# Editing a minibinder against a BrnT family toxin

The target is a BrnT family toxin from Caulobacterales.

Target sequence: MKVGFDPGKDASNRAKHGLSLADADLGDWKAAFIALDDRRDYGEFRWYAYLPIDGRVHVAIYTERGDVTWMISLRRANAREVRKYDELRRR

Starting binder: MKKRKKRKRRYEEVFRKLLDEVKKEFGSEPLLSSLKISYPVVVDDDDDDGDDYFFVFVQFRASGKDAPILRRRFPRAVAELLKELKKRKW

All structures and outcomes here are computed predictions, unverified by experiment.

## Mutant 1

Problem: The starting binder is the first template. Its K36 touches target F33 and hydrogen-bonds to R89's backbone, V42 makes a backbone hydrogen bond to target K84, R76 rests on target F45 and W47, and K86 forms a salt bridge with target D38. Would you expect K36A, V42E, R76M and K86L together to help engagement?

Solution: No, they are predicted to hinder it greatly, leaving no reliable pose. Losing the lysines' polar contacts may contribute.

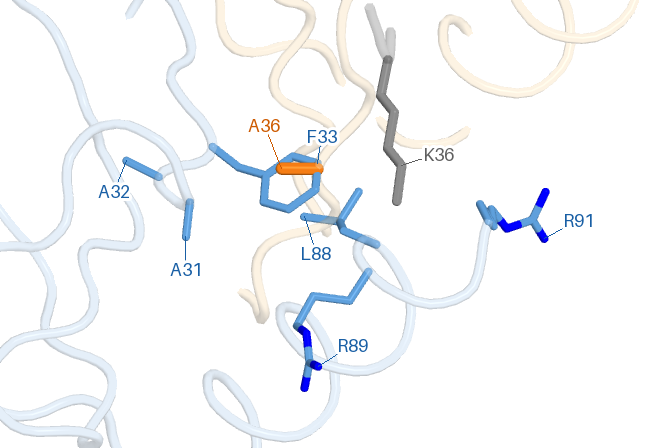
K36A near target F33 and R89, overlaid on the template's pose, with the old side chain gray, the new orange and target residues blue. Dashes in these pictures mark polar contacts in a single prediction; the text goes by what most predictions agree on, which may be fewer bonds.

## Mutant 2

Problem: Binder Y53, in the second strand, lies against target R39. Would Y53K make the binder better?

Solution: Probably not; it looks far worse and has no dependable placement. Lysine's positive charge plausibly repels the arginine.

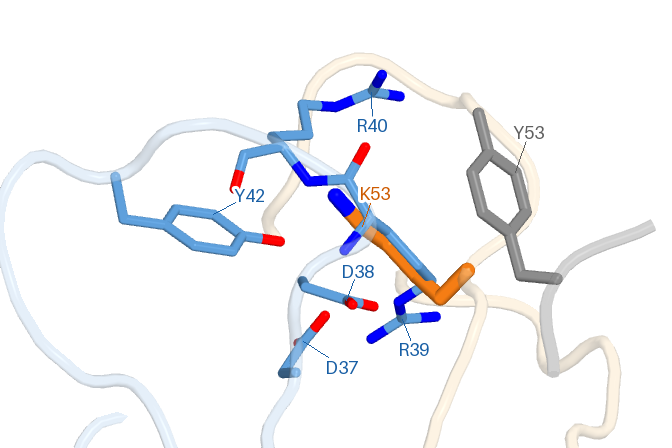
Y53K near target D38 and R39, overlaid on the template's pose.

## Mutant 3

Problem: On that strand, binder F55 covers target A35, D37, R39 and Y48, while F57 covers target F33, I34, A35, Y48, Y50 and L88. Can I order F55N with F57M without worrying about losing binding?

Solution: No, predicted binding drops sharply, and the pose becomes uncertain. This largely hydrophobic patch probably favors broad rings over a small amide and a flexible methionine.

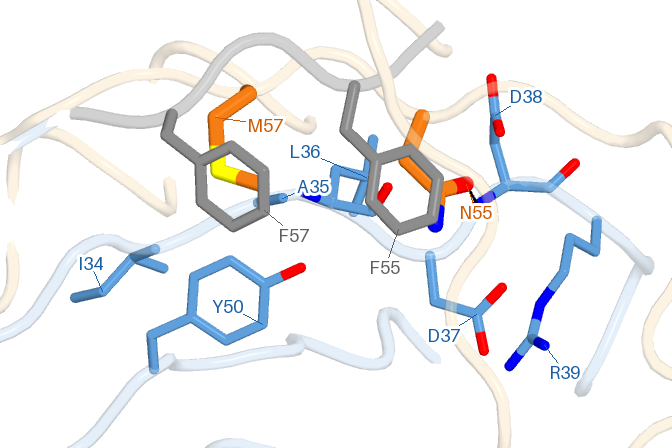
F55N and F57M near target I34, A35, R39 and Y50.

## Mutant 4

Problem: Binder Y53 contacts target R39. Does the Y53A mutant lose affinity?

Solution: No, predicted affinity is about the same, and the template stays. Alanine still touches R39. The ring seems dispensable, which points to charge as lysine's problem.

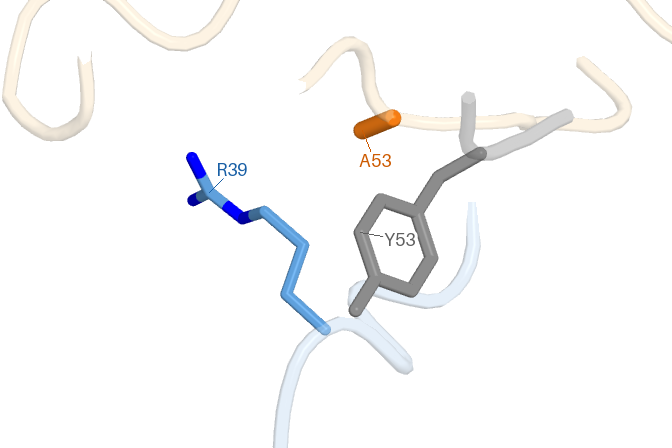
Y53A beside target R39.

## Mutant 5

Problem: Binder loop residue D45 touches target R39, and helical K86 pairs with target D38. Would you expect D45A with K86E to help engagement?

Solution: No, they should hinder it, and no clear pose emerges. Both plausibly spoil charge matching, by removing an acid near an arginine and placing another opposite an aspartate.

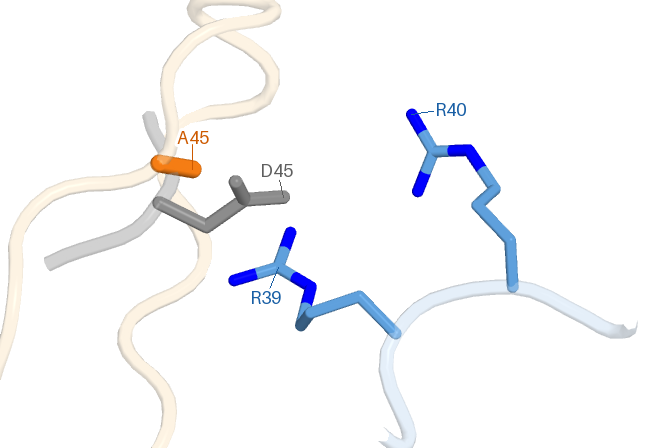
D45A near target R39 and R40.

## Mutant 6

Problem: Binder V42 bonds to target K84 through its backbone, D44 pairs with target R80, and F55 covers the patch around target A35. Binder Q59 touches target A31 and F33 and hydrogen-bonds to A31's backbone. Would V42F, D44E, F55I and Q59N improve the binder?

Solution: Probably not; it looks much worse, with no trustworthy pose. Losing the F55 ring is one suspect among four edits.

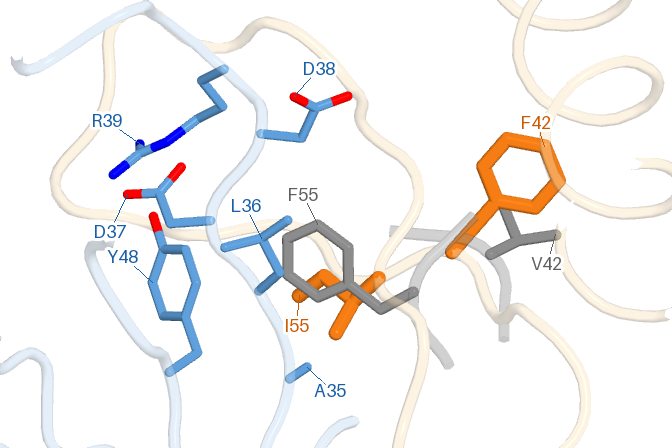
F55I and V42F near target A35, R39 and Y48.

## Mutant 7

Problem: Binder K36 and Q59 flank target F33, hydrogen-bonding to the target backbone at R89 and A31 respectively. Can I order K36F with Q59H without risking binding?

Solution: No, modelled binding falls steeply, without a settled pose. Phenylalanine cannot donate lysine's hydrogen bond, and histidine may fit poorly where the amide sat.

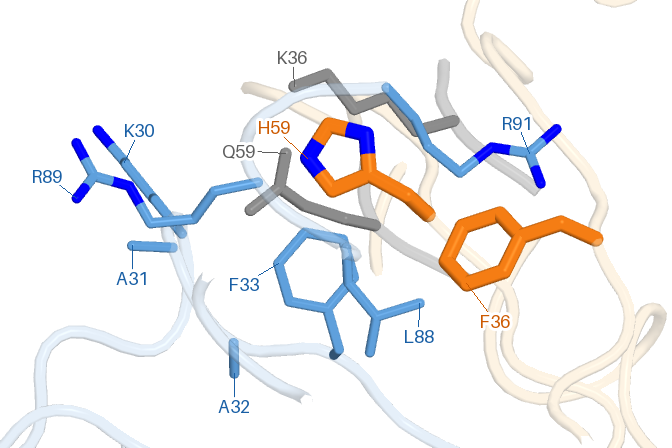
K36F and Q59H near target A31, F33 and R89.

## Mutant 8

Problem: Binder F57 covers the hydrophobic patch and Q59 bonds to target A31. In the second helix, R71 grazes target W29 and K30, and P75 rests on target I34 and W47. Does combining F57G, Q59P, R71P and P75Y cost affinity?

Solution: Yes, predicted affinity falls greatly, and placement is unreliable. Glycine removes a central ring, while the new prolines may distort both strand and helix.

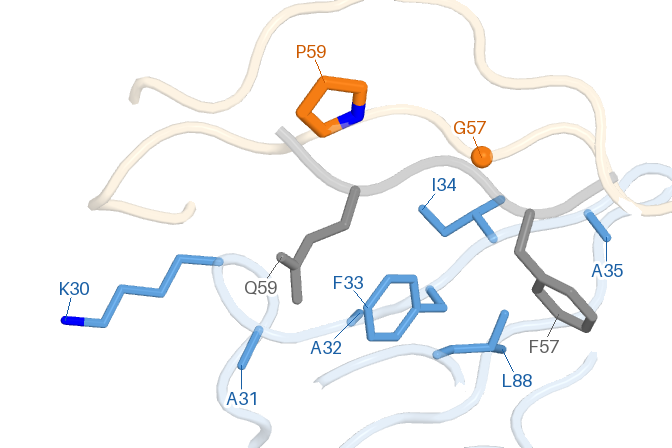
F57G and Q59P near target A31, F33 and I34.

## Mutant 9

Problem: Binder Y39 only brushes target R91, while F55 sits against target A35, D37, R39 and Y48. Would you expect Y39F with F55W to help engagement?

Solution: No, they should weaken it, and the pose is uncertain. Tryptophan may crowd this site, though the lost tyrosine hydroxyl could also matter.

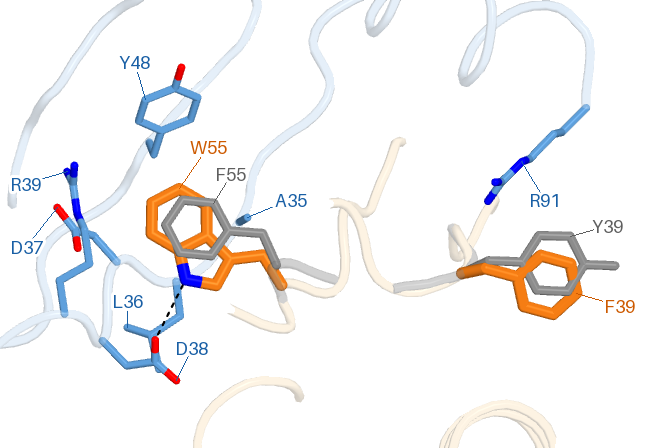
F55W and Y39F near target A35, R39, Y48 and R91.

## Mutant 10

Problem: Binder P75, within the second helix, meets target I34 and W47. Would P75F make the binder better?

Solution: Probably, yes, and this mutant becomes the template. Phenylalanine keeps both contacts, likely burying more hydrophobic surface and relieving proline's strain on the helix. Binder R72 gains a salt bridge to target E64, A79 reaches target F45, and L82 replaces K83 against target L36. Binder R76 leaves target F45 and W47.

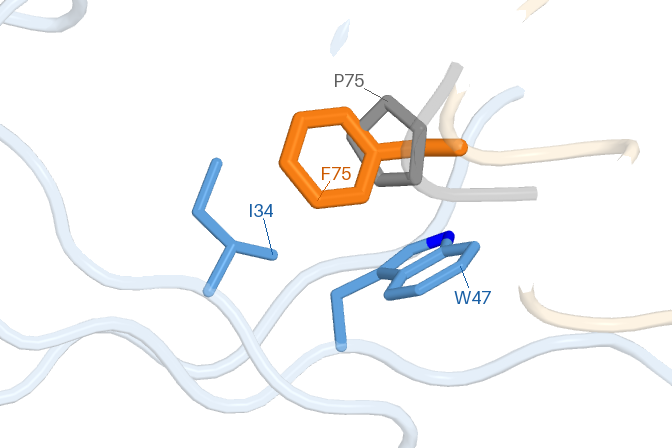
P75F against target I34 and W47.

## Mutant 11

Problem: Binder V58 shares a backbone hydrogen bond with target I34. Can I order V58G without worrying about losing binding?

Solution: Yes, predicted binding holds steady, though the edit is not kept. The bond needs no side chain and survives, which probably explains the tolerance. Binder P68 reaches target M1, while K36 loses its bond to target R89.

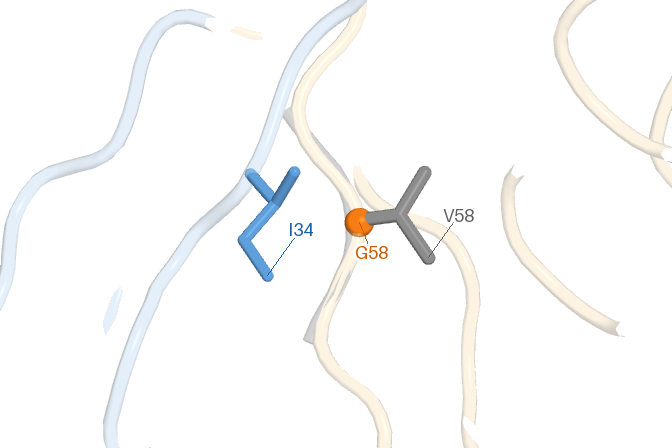
V58G beside target I34.

## Mutant 12

Problem: Binder P40 has no lasting target contact, V42 now only grazes target K84, F57 covers the hydrophobic patch, and Q59 bonds to target A31. Does combining P40G, V42F, F57W and Q59N cost affinity?

Solution: No, predicted affinity rises, and all four edits enter the template. Binder W57 touches the same residues with a larger ring. Binder N59 stays against target F33 and bonds to the backbone of target K30 and A32, while R61 also bonds to K30's backbone. Binder G40 and F42 make no lasting contact, and F55 leaves target D37. Fuller packing and new hydrogen bonds could explain the gain, but no edit is isolated.

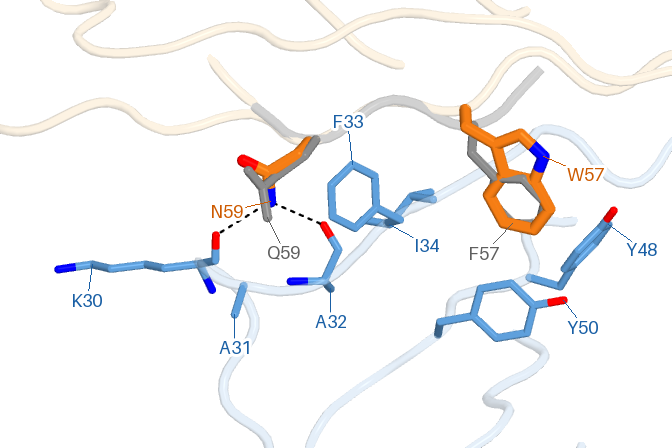
F57W and Q59N near target K30, A32, F33 and Y50.

## Mutant 13

Problem: Binder D46 lies in the acidic loop without persistently touching the target. Would you expect D46N to help engagement?

Solution: No, it is predicted to hinder engagement severely. Asparagine makes no persistent contact either, so contacts do not explain the loss.

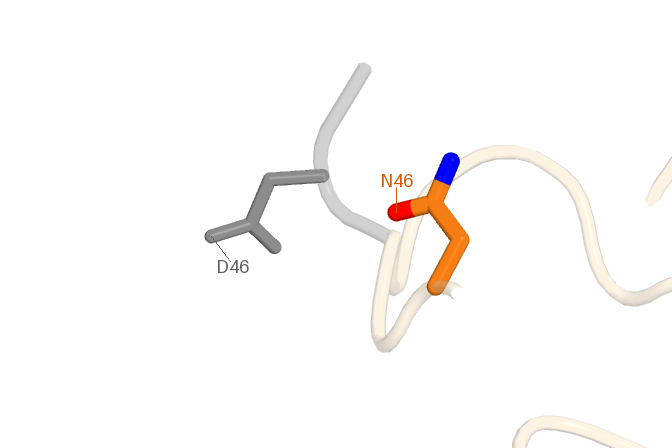
D46N, with the template overlaid on the new pose and no target residue close enough to draw.

## Mutant 14

Problem: Binder F75 lies on target I34 and W47. Would F75I make the binder better?

Solution: Probably not; it looks unchanged, so F75 stays. Isoleucine holds both contacts, suggesting that hydrophobic bulk matters more than aromaticity. Elsewhere, binder D45 pairs with target R80 and R71 reaches target W29, while binder R61, A79 and L82 lose contacts with target K30, F45 and L36 respectively.

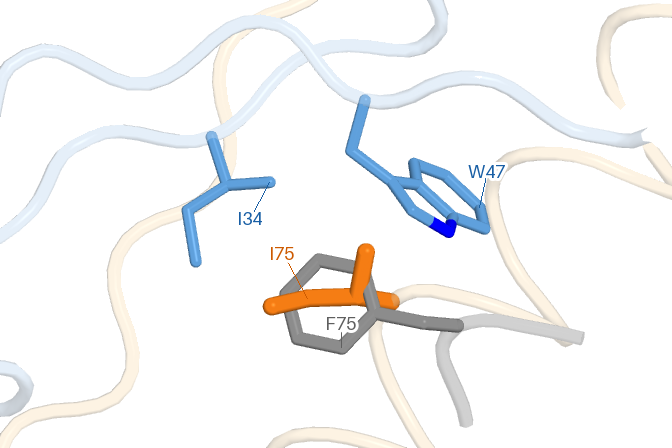
F75I against target I34 and W47.

## Mutant 15

Problem: Binder W57 spans the hydrophobic patch, and K83 touches target F45. Can I order W57F with K83R without risking binding?

Solution: No, binding is expected to drop. Binder R83 still meets target F45, but F57 misses target I34 and L82 leaves target L36. The smaller ring may fill the patch less well, although K83R could share the blame.

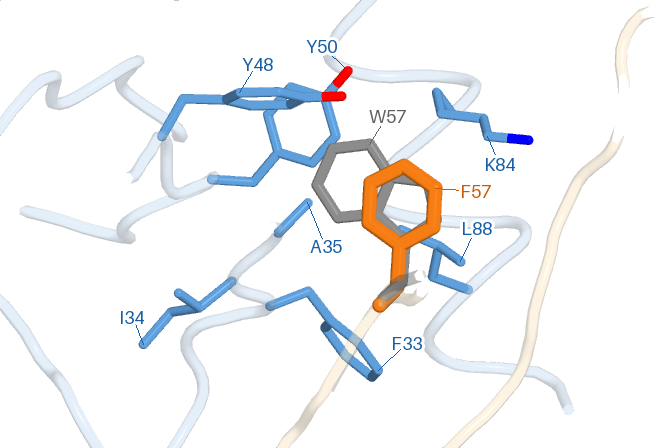
W57F near target F33, I34, Y48, Y50 and L88.

## Mutant 16

Problem: Binder R72 forms a salt bridge with target E64, touches target D67 and hydrogen-bonds to its backbone. Does the R72Y mutant lose affinity?

Solution: Yes, predicted affinity falls sharply. Tyrosine merely rests on target E64 and G66, and binder A79 loses target L36. This acidic site probably favors a positive hydrogen-bond donor.

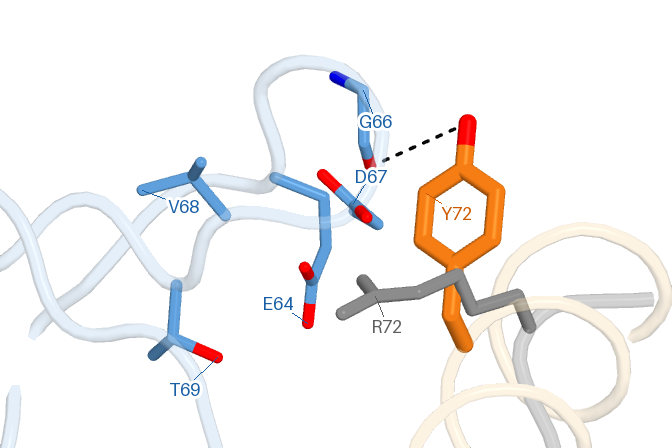
R72Y near target E64, G66 and D67.

## Mutant 17

Problem: Neither binder D48, in the acidic loop, nor binder D66, in the second helix, contacts the target consistently. Would you expect D48Y with D66G to help engagement?

Solution: Yes, they should help greatly, and both enter the template. Neither new residue makes lasting contact, but binder F42 now meets target R39 and Y48, and binder D44 pairs with target R39. The effect seems indirect, perhaps a rearranged loop, and cannot be assigned to either edit alone.

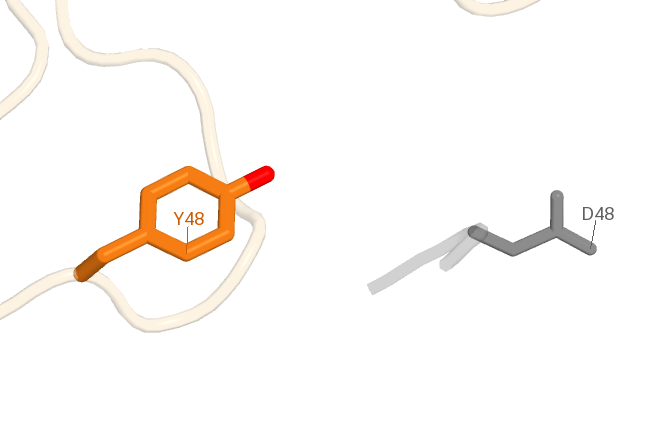
D48Y, with the template overlaid on the new pose and no target residue close enough to draw.

## What the target wants

Mutant 17 is the best design, predicted to be far better than the start, with a confidently modelled interface. It carries P40G, V42F, D48Y, F57W, Q59N, D66G and P75F.

Final binder: MKKRKKRKRRYEEVFRKLLDEVKKEFGSEPLLSSLKISYGVFVDDDDYDGDDYFFVWVNFRASGKGAPILRRRFFRAVAELLKELKKRKW

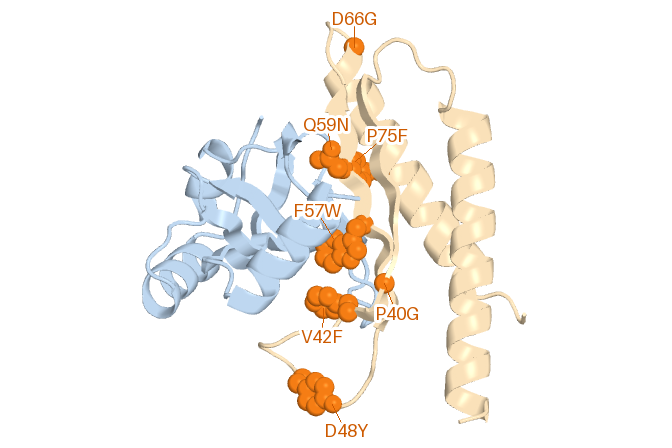
The final complex, with the target pale blue, the binder pale orange and side chains changed from the start as orange spheres.

The predictions favor a binder strand that pairs with target I34 through the backbone at position 58 and lays aromatic rings alongside. Binder F55 covers target A35 and Y48, while W57 spreads across target F33, I34, Y50 and L88. The second helix supplies phenylalanine or isoleucine at 75 against target I34 and W47, with A79 and L82 on target L36.

Around this core, the predictions favor matched polar groups. Binder D44 and D45 face target R39 and R80, R72 sits by target D67, and K86 pairs with target D38. Binder K36, N59 and R61 bond to the target backbone.

They disfavor lysine at binder position 53, tyrosine at 72 and, for unclear reasons, asparagine at 46. Replacing F55 or shrinking the ring at 57 also looks risky, though these edits only appear in combinations.